# Editing a nanobody against a Helicobacter Spx/MgsR family protein

The surface covered by the nanobody was a patchwork of helices and loops, where lysines and small polar residues lay among hydrophobic side chains. It belonged to the target, an Spx/MgsR family RNA polymerase-binding regulatory protein from Helicobacter.

Target sequence, possibly a single domain: MIKIYGIKNCNSMKKAFVFLDNLGIKYEFVDFKKCVISKEFVEKIINLRSIESVVNTKGTTFRKLKDFGLFGDLSGVNAEIIASNPALIKRPLIVKFSKDCNLDSIESVFIGLNEMEKLKA

Starting nanobody: QVQLVESGGGLVQAGGSLRLSCAVSGRTFNIIRMGWFRQAPGKEREFVATILRRSDTALYADSVKGRFTISRDTAKNMVFLQMNSLKIEDTALYYCAVDGYDLDDDSSESSPIVYWGQGTQVTVSS

This is the structural model for those sequences.
């Protein structure tokens, strides 16, 4: 089971959907603006990858929240902040589950368009 | 429609306390932050405090740290500001604010929409 997370109709997500469709990969889209993601989910993703891999430090959301004073730099960003502000997550976020879509069944995590080639393997 | 209604303002002597409340009505699918801002006569609106809707993570302006406490009741969609050790310079119109996403927003816009209350007056006398 593959879930792809992001913001509906952004350019990177449109490209990601085309890529998955061309490979015949079945997936479920999860819209950050309409769904709640848990702190525990974010912690698991960070543990499997890294905070640097997950957080988009070049986006407007990161800058706005930094300017607001929610954190000073990336070292002040934690899973709680990310789960409450999922636009901080690089898009697309692609999670492969082995069985059910629970945290213990996460097999692999792909972040950004540049990692989607790995799905061909 | 999202509406914010503040209450709890009034006249209080310096050193006193007030508790502000804000009720959020209508529907916002994913509220991210709830908070308080204030505007003193002749000054720009300034940040006071915010809290994340889904955690106890809170942020305060330096001028209120240690004196003000923000809290929330997620089940009732309410946010509160406990103001202790009030000073004359705390006199202002206090605004409740939230940001979030509408349920029907299918756009590519990643920035949440900010909603504001009409404000409640706090006046601190000597």
């Amino acid at each position: 089971m593959i879930k792809i997370y992001g913001i509906k109709n952004c350019n990177s997500m449109k490209k990601a959907f085309v890529f998955l469709d061309n490979l015949g990969i079945k997936y479920e889209f999860v819209d950050f603006k309409k769904c709640v993601i848990s702190k525990e989910f974010v912690e698991k993703i960070i543990n499997l990858r890294s905070i640097e891999s997950v957080v988009n430090t070049k986006g407007t959301t990161f800058r706005k929240l930094k300017d607001f004073g929610l954190f000073g730099d990336l070292s002040g960003v934690n899973a709680e902040i990310i789960a409450s502000n999922p636009a901080l997550i690089k898009r697309p976020l692609i999670v492969k589950f082995s069985k059910d879509c629970n945290l213990d069944s996460i097999e692999s995590v792909f972040i950004g368009l540049n990692e989607m080639e790995k799905l061909k393997a | 429609q999202v509406q914010l209604v503040e209450s709890g303002g009034g006249l209080v002597q310096a050193g006193g306390s007030l508790r502000l409340s804000c009720a959020v009505s209508g529907r916002t699918f994913n509220i991210i932050r709830m908070g308080w801002f204030r505007q003193a006569p002749g000054k720009e609106r300034e940040f006071v405090a915010t809290i994340l809707r889904r955690s106890d993570t809170a942020l305060y302006a330096d001028s209120v740290k240690g004196r003000f406490t923000i809290s929330r009741d997620t089940a009732k969609n309410m946010v509160f500001l406990q103001m202790n050790s009030l000073k004359i310079e705390d006199t202002a119109l206090y605004y409740c604010a939230v940001d979030g996403y509408d349920l029907d927003d299918d756009s590519s816009e990643s920035s949440p929409i900010v909603y504001w209350g009409q404000g409640t007056q706090v006046t601190v006398s000597s």

Every structure was predicted and every binding outcome inferred from those predictions, with nothing measured. Residues were numbered sequentially along each chain, not by an antibody scheme. Each variant was made from, and compared with, the current lead, meaning the best design up to that point. At first this was the starting nanobody, which could not be placed reliably on the target.

## 1. S108G

S108G removed the side chain of the binder's Ser108, a CDR3 residue with unknown contacts. The variant ranked worse and was dropped. Glycine makes a loop more flexible, but without a dependable complex the cause was unclear.

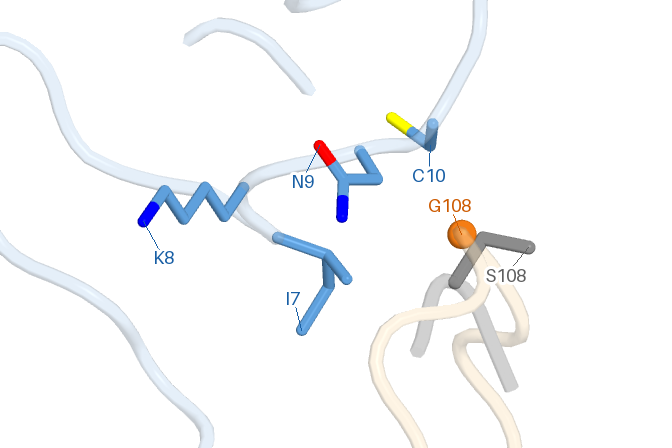
S108G beside target Ile7, Lys8, Asn9 and Cys10, with the old side chain gray, the new one orange and target residues blue. Dashes in these pictures mark polar contacts in a single prediction; the text goes by what most predictions agree on, which may be fewer bonds.

## 2. S108P

S108P replaced the same serine with proline, which restricts the backbone. The result was a predicted loss. The binder's position stayed uncertain, and neither loosening nor stiffening this site had helped.

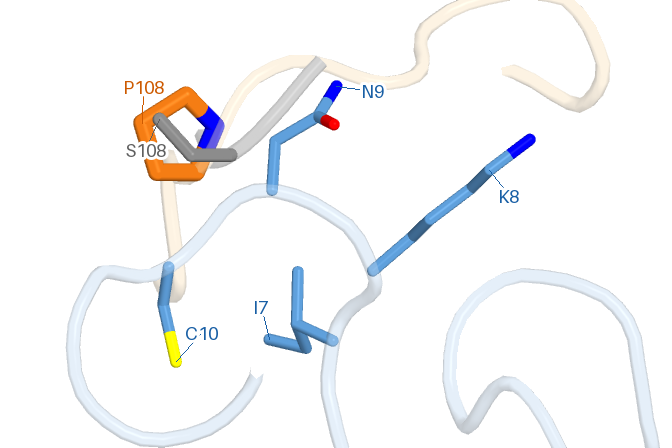
S108P with target Ile7, Lys8, Asn9 and Cys10.

## 3. I32L, D99V and Y101W

I32L reshaped a CDR1 side chain, while D99V removed a charge and Y101W enlarged a ring in CDR3. None of the old residues had known partners. This combination was predicted to bind worse, and it gave no trustworthy interface to explain why.

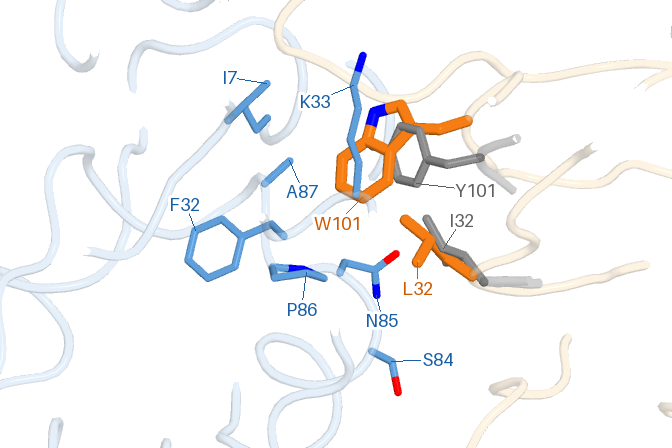
Y101W and I32L near target Ile7, Phe32, Lys33 and Ser84 through Ala87.

## 4. I32L, S55T and Y101W

I32L and Y101W were paired here with S55T, which added a methyl group in CDR2, again at a site without defined contacts. The set was expected to reduce affinity. Placement remained unresolved, and no single edit could be blamed.

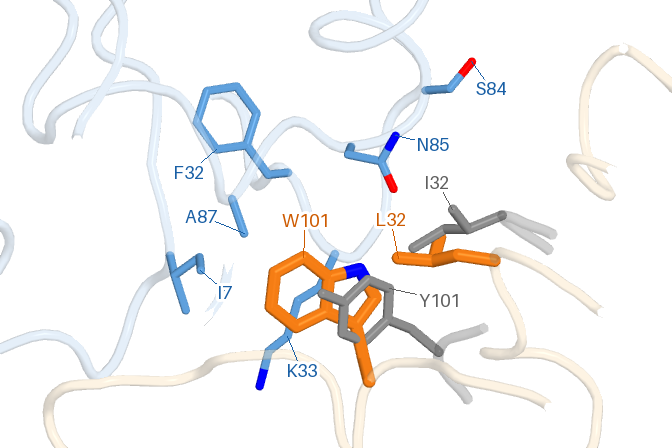
Y101W and I32L with target Ile7, Phe32, Lys33, Ser84, Asn85 and Ala87.

## 5. F29D

F29D exchanged an aromatic CDR1 residue, whose contacts were unknown, for a small acid. The edit was predicted to diminish binding, and no reliable complex emerged. A phenylalanine here often supports the loop's own fold, so that support may have been lost.

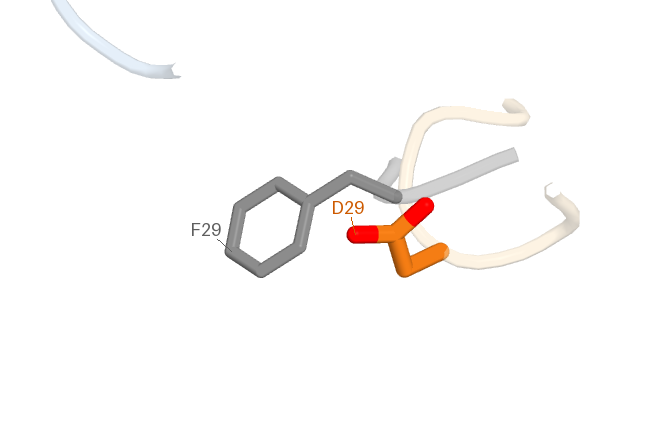
F29D, with the old binder laid onto the new pose and no target residue near enough to draw.

## 6. L59F, L103T and S108P

L59F introduced a ring in CDR2, and L103T and S108P made CDR3 more polar and more constrained. The old residues had no assignable partners. The variant ranked worse, with a pose too uncertain to suggest a reason.

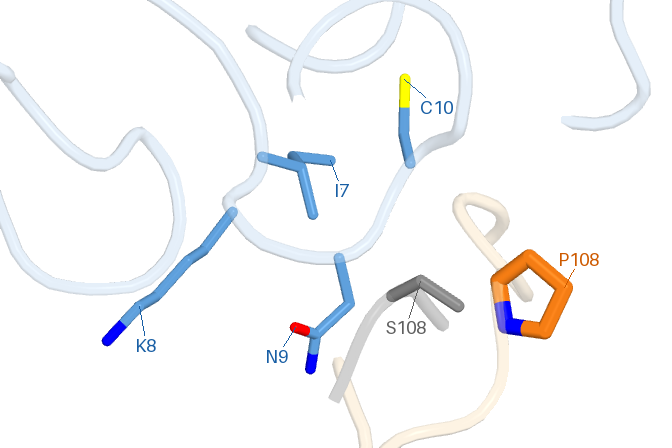
S108P alongside target Ile7 through Cys10.

## 7. L52F, R54V, L103Y and S110Y

L52F and R54V altered CDR2, while L103Y and S110Y placed tyrosines in CDR3, all at sites with undefined contacts. A predicted loss followed. The added aromatic surface did not settle the binder on the target, and the starting design remained the current lead.

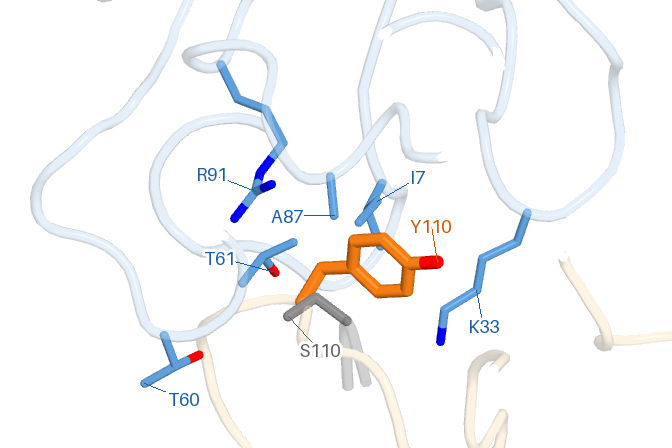
S110Y among target Ile7, Lys33, Thr60, Thr61, Ala87 and Arg91.

## 8. N30R, I32L and S111D

N30R and I32L in CDR1 were combined with S111D in CDR3, replacing residues without established partners. The variant was predicted to bind better and became the current lead, carrying all three edits forward.

Contacts could now be assigned. The binder's Asp111 formed a salt bridge with target Lys64, its Arg30 brushed the target loop from Lys33 to Val36, and its Leu32 grazed target Ser84. The charge pair may have helped anchor the binder, although no edit was tested alone.

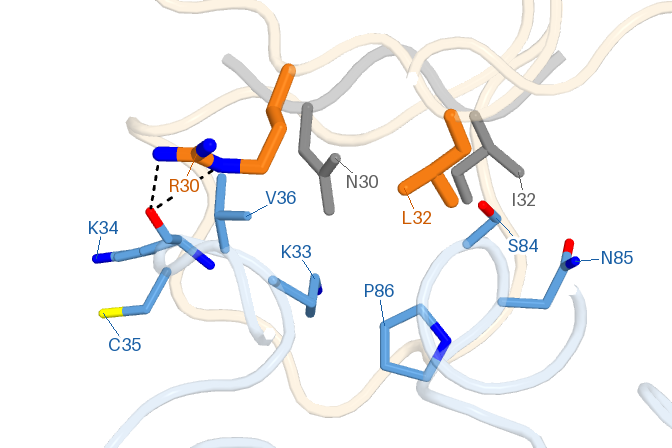
N30R and I32L near target Lys33 through Val36 and Ser84 through Pro86.

## 9. Y101W

Y101W alone enlarged the binder's Tyr101, which rested against target Lys33. The edit was expected to reduce affinity and was not kept. The binder could no longer be placed reliably, so contacts offered no explanation.

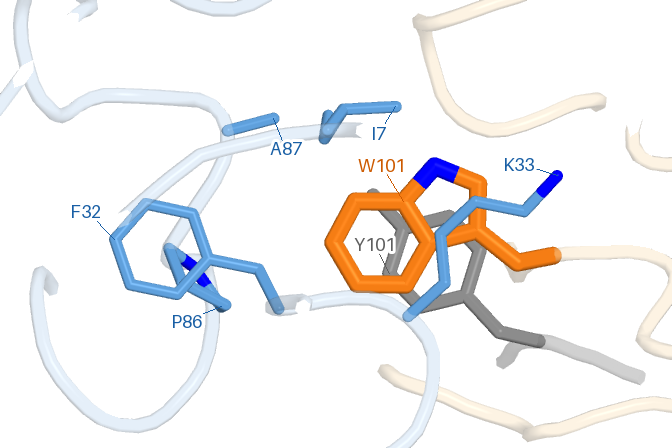
Y101W with target Ile7, Phe32, Lys33, Pro86 and Ala87.

## 10. R54N, S110R and D111S

R54N shortened a CDR2 arginine lying against target Val36. S110R replaced a serine in light contact with target Ile7, Thr61, Ala87 and Arg91, and D111S removed the acid paired with target Lys64. The variant ranked far worse. Its pose became uncertain, plausibly because it lost a salt bridge and brought positive charge to an already basic patch.

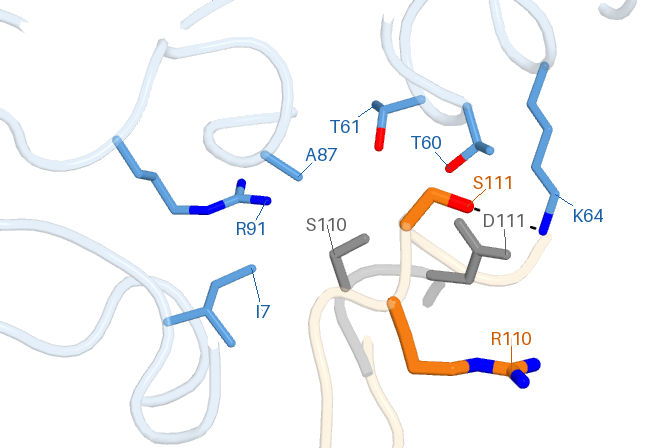
D111S and S110R near target Ile7, Thr60, Thr61, Lys64, Ala87 and Arg91.

## 11. R33N, S108D, E109D and V114I

R33N shortened a CDR1 arginine that only skimmed target Leu65, Phe68 and Asn85. In CDR3, S108D replaced a serine resting on target Cys10, E109D changed a residue whose backbone hydrogen-bonded to target Lys33, and V114I enlarged one with no steady partner. Predicted binding was essentially unchanged, and the current lead stood.

The binder's Asn33 lay against target Phe68 and Leu70 and hydrogen-bonded to target Asn85. Its Ile114 reached target Phe68, its Asp108 met target Asn9, and its Asp109 kept the backbone bond. The salt bridge from binder Asp105 to target Lys33 disappeared, so gains and losses may have cancelled.

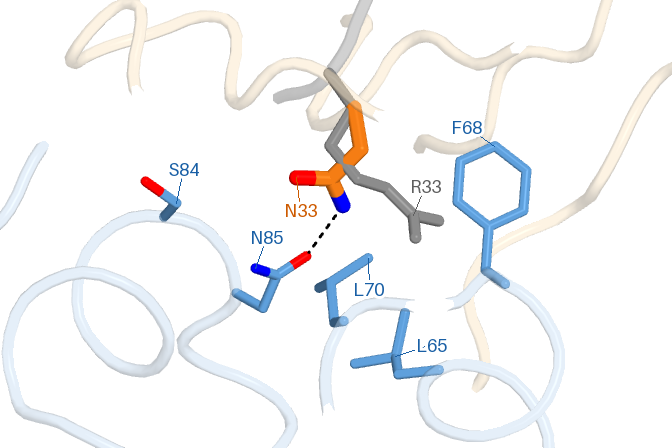
R33N with target Leu65, Phe68, Leu70, Ser84 and Asn85.

## 12. Y101W, S108D, E109D and V114I

S108D, E109D and V114I were now combined with Y101W. The old residues had contacted target Cys10 and Lys33, apart from the unengaged valine. This set brought a large predicted loss and left no dependable pose. Since the shared edits had been tolerated in variant 11, adding the tryptophan, omitting R33N or both probably made the difference.

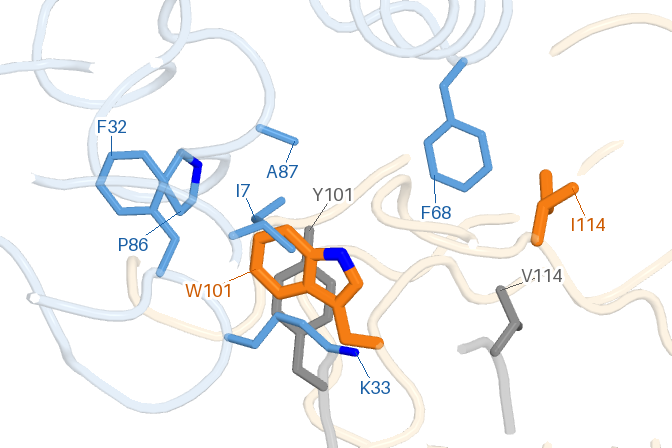
Y101W and V114I near target Ile7, Phe32, Lys33, Phe68, Pro86 and Ala87.

## 13. L52F, Y101L, L103D and E109P

L52F and Y101L changed side chains resting on target Ser84 and Lys33, respectively. L103D replaced a leucine that lay against target Lys34 and bonded to it through the binder's backbone, while E109P altered the residue backbone-bonded to target Lys33. The variant was predicted to bind far worse and could not be placed with confidence. Lost packing or proline's lack of an amide hydrogen could have contributed.

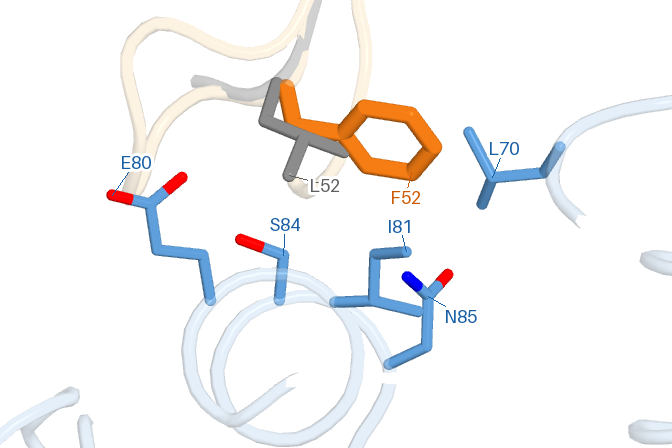
L52F, with the variant laid onto the earlier design's pose, near target Leu70, Glu80, Ile81, Ser84 and Asn85.

## 14. S55G, S108R and S110D

S55G removed a side chain touching target Glu80. S108R and S110D placed charges where serines had met target Cys10 and brushed the area around target Arg91. Together they were expected to reduce affinity sharply. An acid near that arginine might have seemed complementary, but the pose became unreliable and the cause could not be traced.

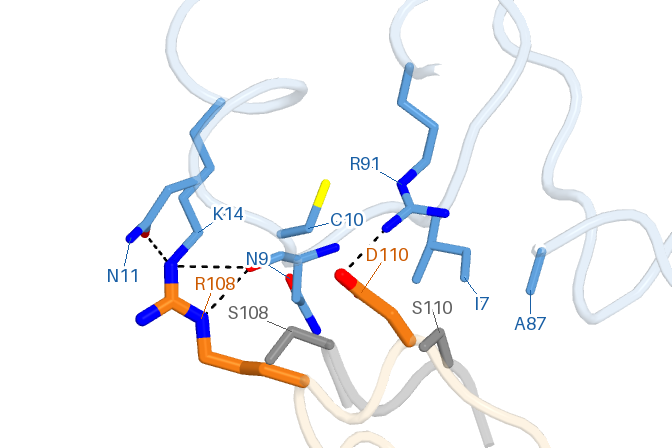
S110D and S108R among target Ile7, Asn9, Cys10, Asn11, Lys14, Ala87 and Arg91.

## 15. R33N

R33N was made alone, replacing the arginine that skimmed target Leu65, Phe68 and Asn85. The edit was predicted to boost binding greatly, and this variant became the current lead.

The binder's Asn33 again settled against target Phe68 and Leu70 and hydrogen-bonded to target Asn85. Binder Phe47 met target Gly69 and binder Thr50 bonded to the backbone of target Phe68, while binder Leu59 left both those residues. A short neutral amide probably suited this largely hydrophobic patch better than a long, charged side chain. By comparison, the three CDR3 edits in variant 11 had collectively erased this benefit.

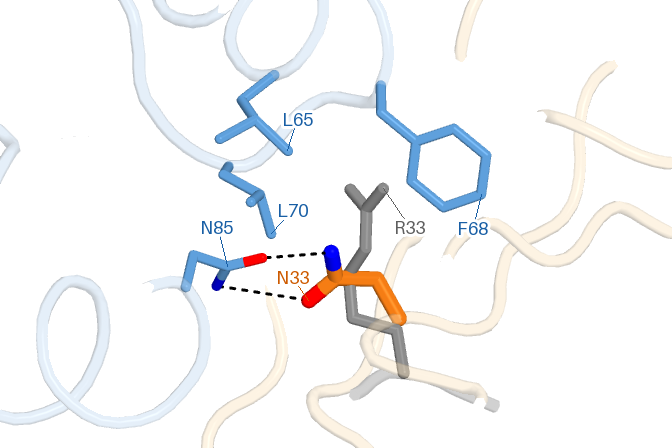
R33N beside target Leu65, Phe68, Leu70 and Asn85.

## 16. L52K, D99W and D111V

L52K replaced a leucine lying against target Glu80 and Ser84, and D99W enlarged an aspartate touching target Phe68. D111V removed the acid that now hydrogen-bonded to target Thr60 and Thr61 besides pairing with target Lys64. The variant ranked far worse.

The binder's Val111 still touched target Thr60 and Lys64 but made none of the polar bonds. Its Lys52 bonded to the backbone of target Ile37. Its Trp99 contacted target Phe68 and Asn85, while its Asn33 lost its packing against target Phe68 and Leu70. Loss of the acidic anchor and crowding by tryptophan were both plausible causes.

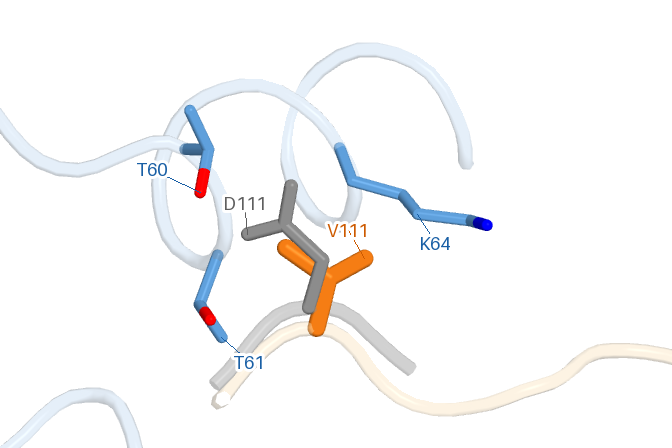
D111V with target Thr60, Thr61 and Lys64.

## 17. Y101W

Y101W was made alone in the lead containing R33N, where the tyrosine still rested on target Lys33. The outcome was a predicted loss.

The binder's Trp101 spread across target Ile7, Phe32, Lys33, Pro86 and Ala87. However, binder Asp105 and Asp106 lost their salt bridges to target Lys33 and Lys34, and binder Ser55 no longer packed against target Glu80. The broader hydrophobic contact apparently did not repay these changes.

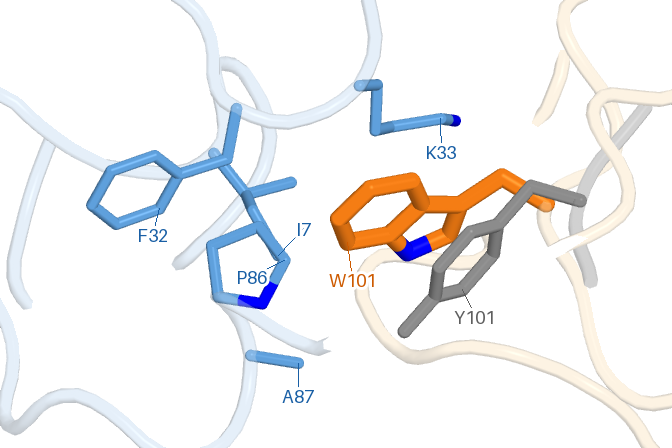
Y101W among target Ile7, Phe32, Lys33, Pro86 and Ala87.

## 18. S55T, D56G, D99V and Y101W

In CDR2, S55T changed a serine hydrogen-bonded to target Glu80, and D56G removed an acid that grazed the same glutamate. In CDR3, D99V and Y101W replaced residues resting on target Phe68 and Lys33, respectively. The set was expected to enhance affinity, and all four edits entered the current lead.

The binder's Thr55 kept the bond to target Glu80, its Gly56 had no steady partner, and its Val99 lay against target Phe68. Its Arg54 gained a bond to the backbone of target Ile37. The tryptophan's contacts and the lost salt bridges matched variant 17, so the other three edits together made the difference. They may have relieved repulsion near target Glu80 and given target Phe68 a nonpolar neighbour.

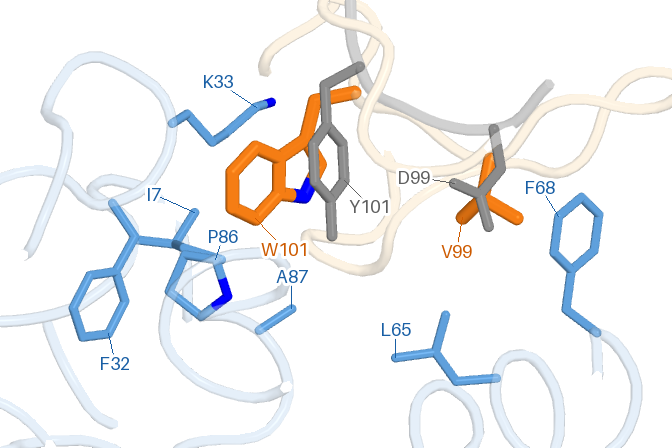
Y101W and D99V with target Ile7, Phe32, Lys33, Leu65, Phe68, Pro86 and Ala87.

## The final design

Variant 18 was the best overall, ranking far better than the start and having a confidently predicted interface. It carried N30R, I32L, R33N, S55T, D56G, D99V, Y101W and S111D.

Final sequence: QVQLVESGGGLVQAGGSLRLSCAVSGRTFRILNMGWFRQAPGKEREFVATILRRTGTALYADSVKGRFTISRDTAKNMVFLQMNSLKIEDTALYYCAVVGWDLDDDSSESDPIVYWGQGTQVTVSS

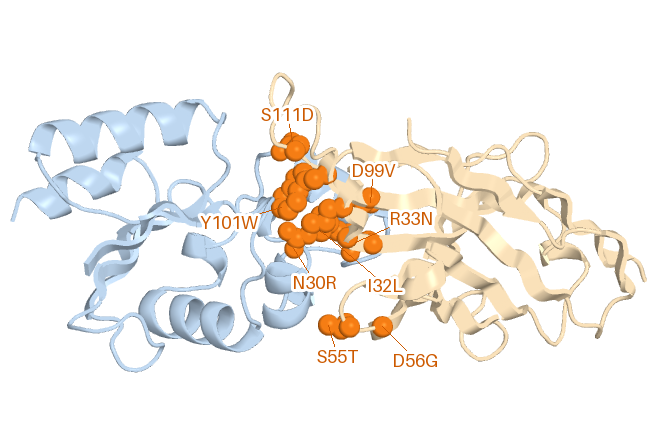
The whole final complex, with the target pale blue, the binder pale orange and side chains that differ from the start as orange spheres.

## What the target wanted from a binder

The predictions favored uncharged side chains around target Phe68, Gly69 and Leu70. The binder covered this patch with Asn33, Thr50, Leu59, Ala97, Val99 and framework Phe37 and Phe47. A small amide at binder position 33, able to bond to target Asn85, had the clearest support, since R33N alone gave a large predicted gain.

Around that patch, the models favored polar partners. Binder Asp111 hydrogen-bonded to target Thr60 and Thr61, having also paired with target Lys64 in earlier leads. Binder Ser110 bonded to target Arg91, and binder Thr55 and Thr57 to target Glu80. The binder's long Arg30 and Arg54 reached the backbone of the target loop from Phe32 to Ile37.

The predictions argued against replacing the binder's Ser108, Phe29, Leu52, Leu103, Ser110 or Asp111, although the last four were changed only in combinations. Binder position 101 held an aromatic ring against target Lys33 in every reliably placed lead, but tryptophan alone ranked worse both times and was kept only alongside S55T, D56G and D99V. Extra contact area was therefore not enough, and the predictions favored designs that also kept charge away from the hydrophobic patch and preserved the polar anchors around it.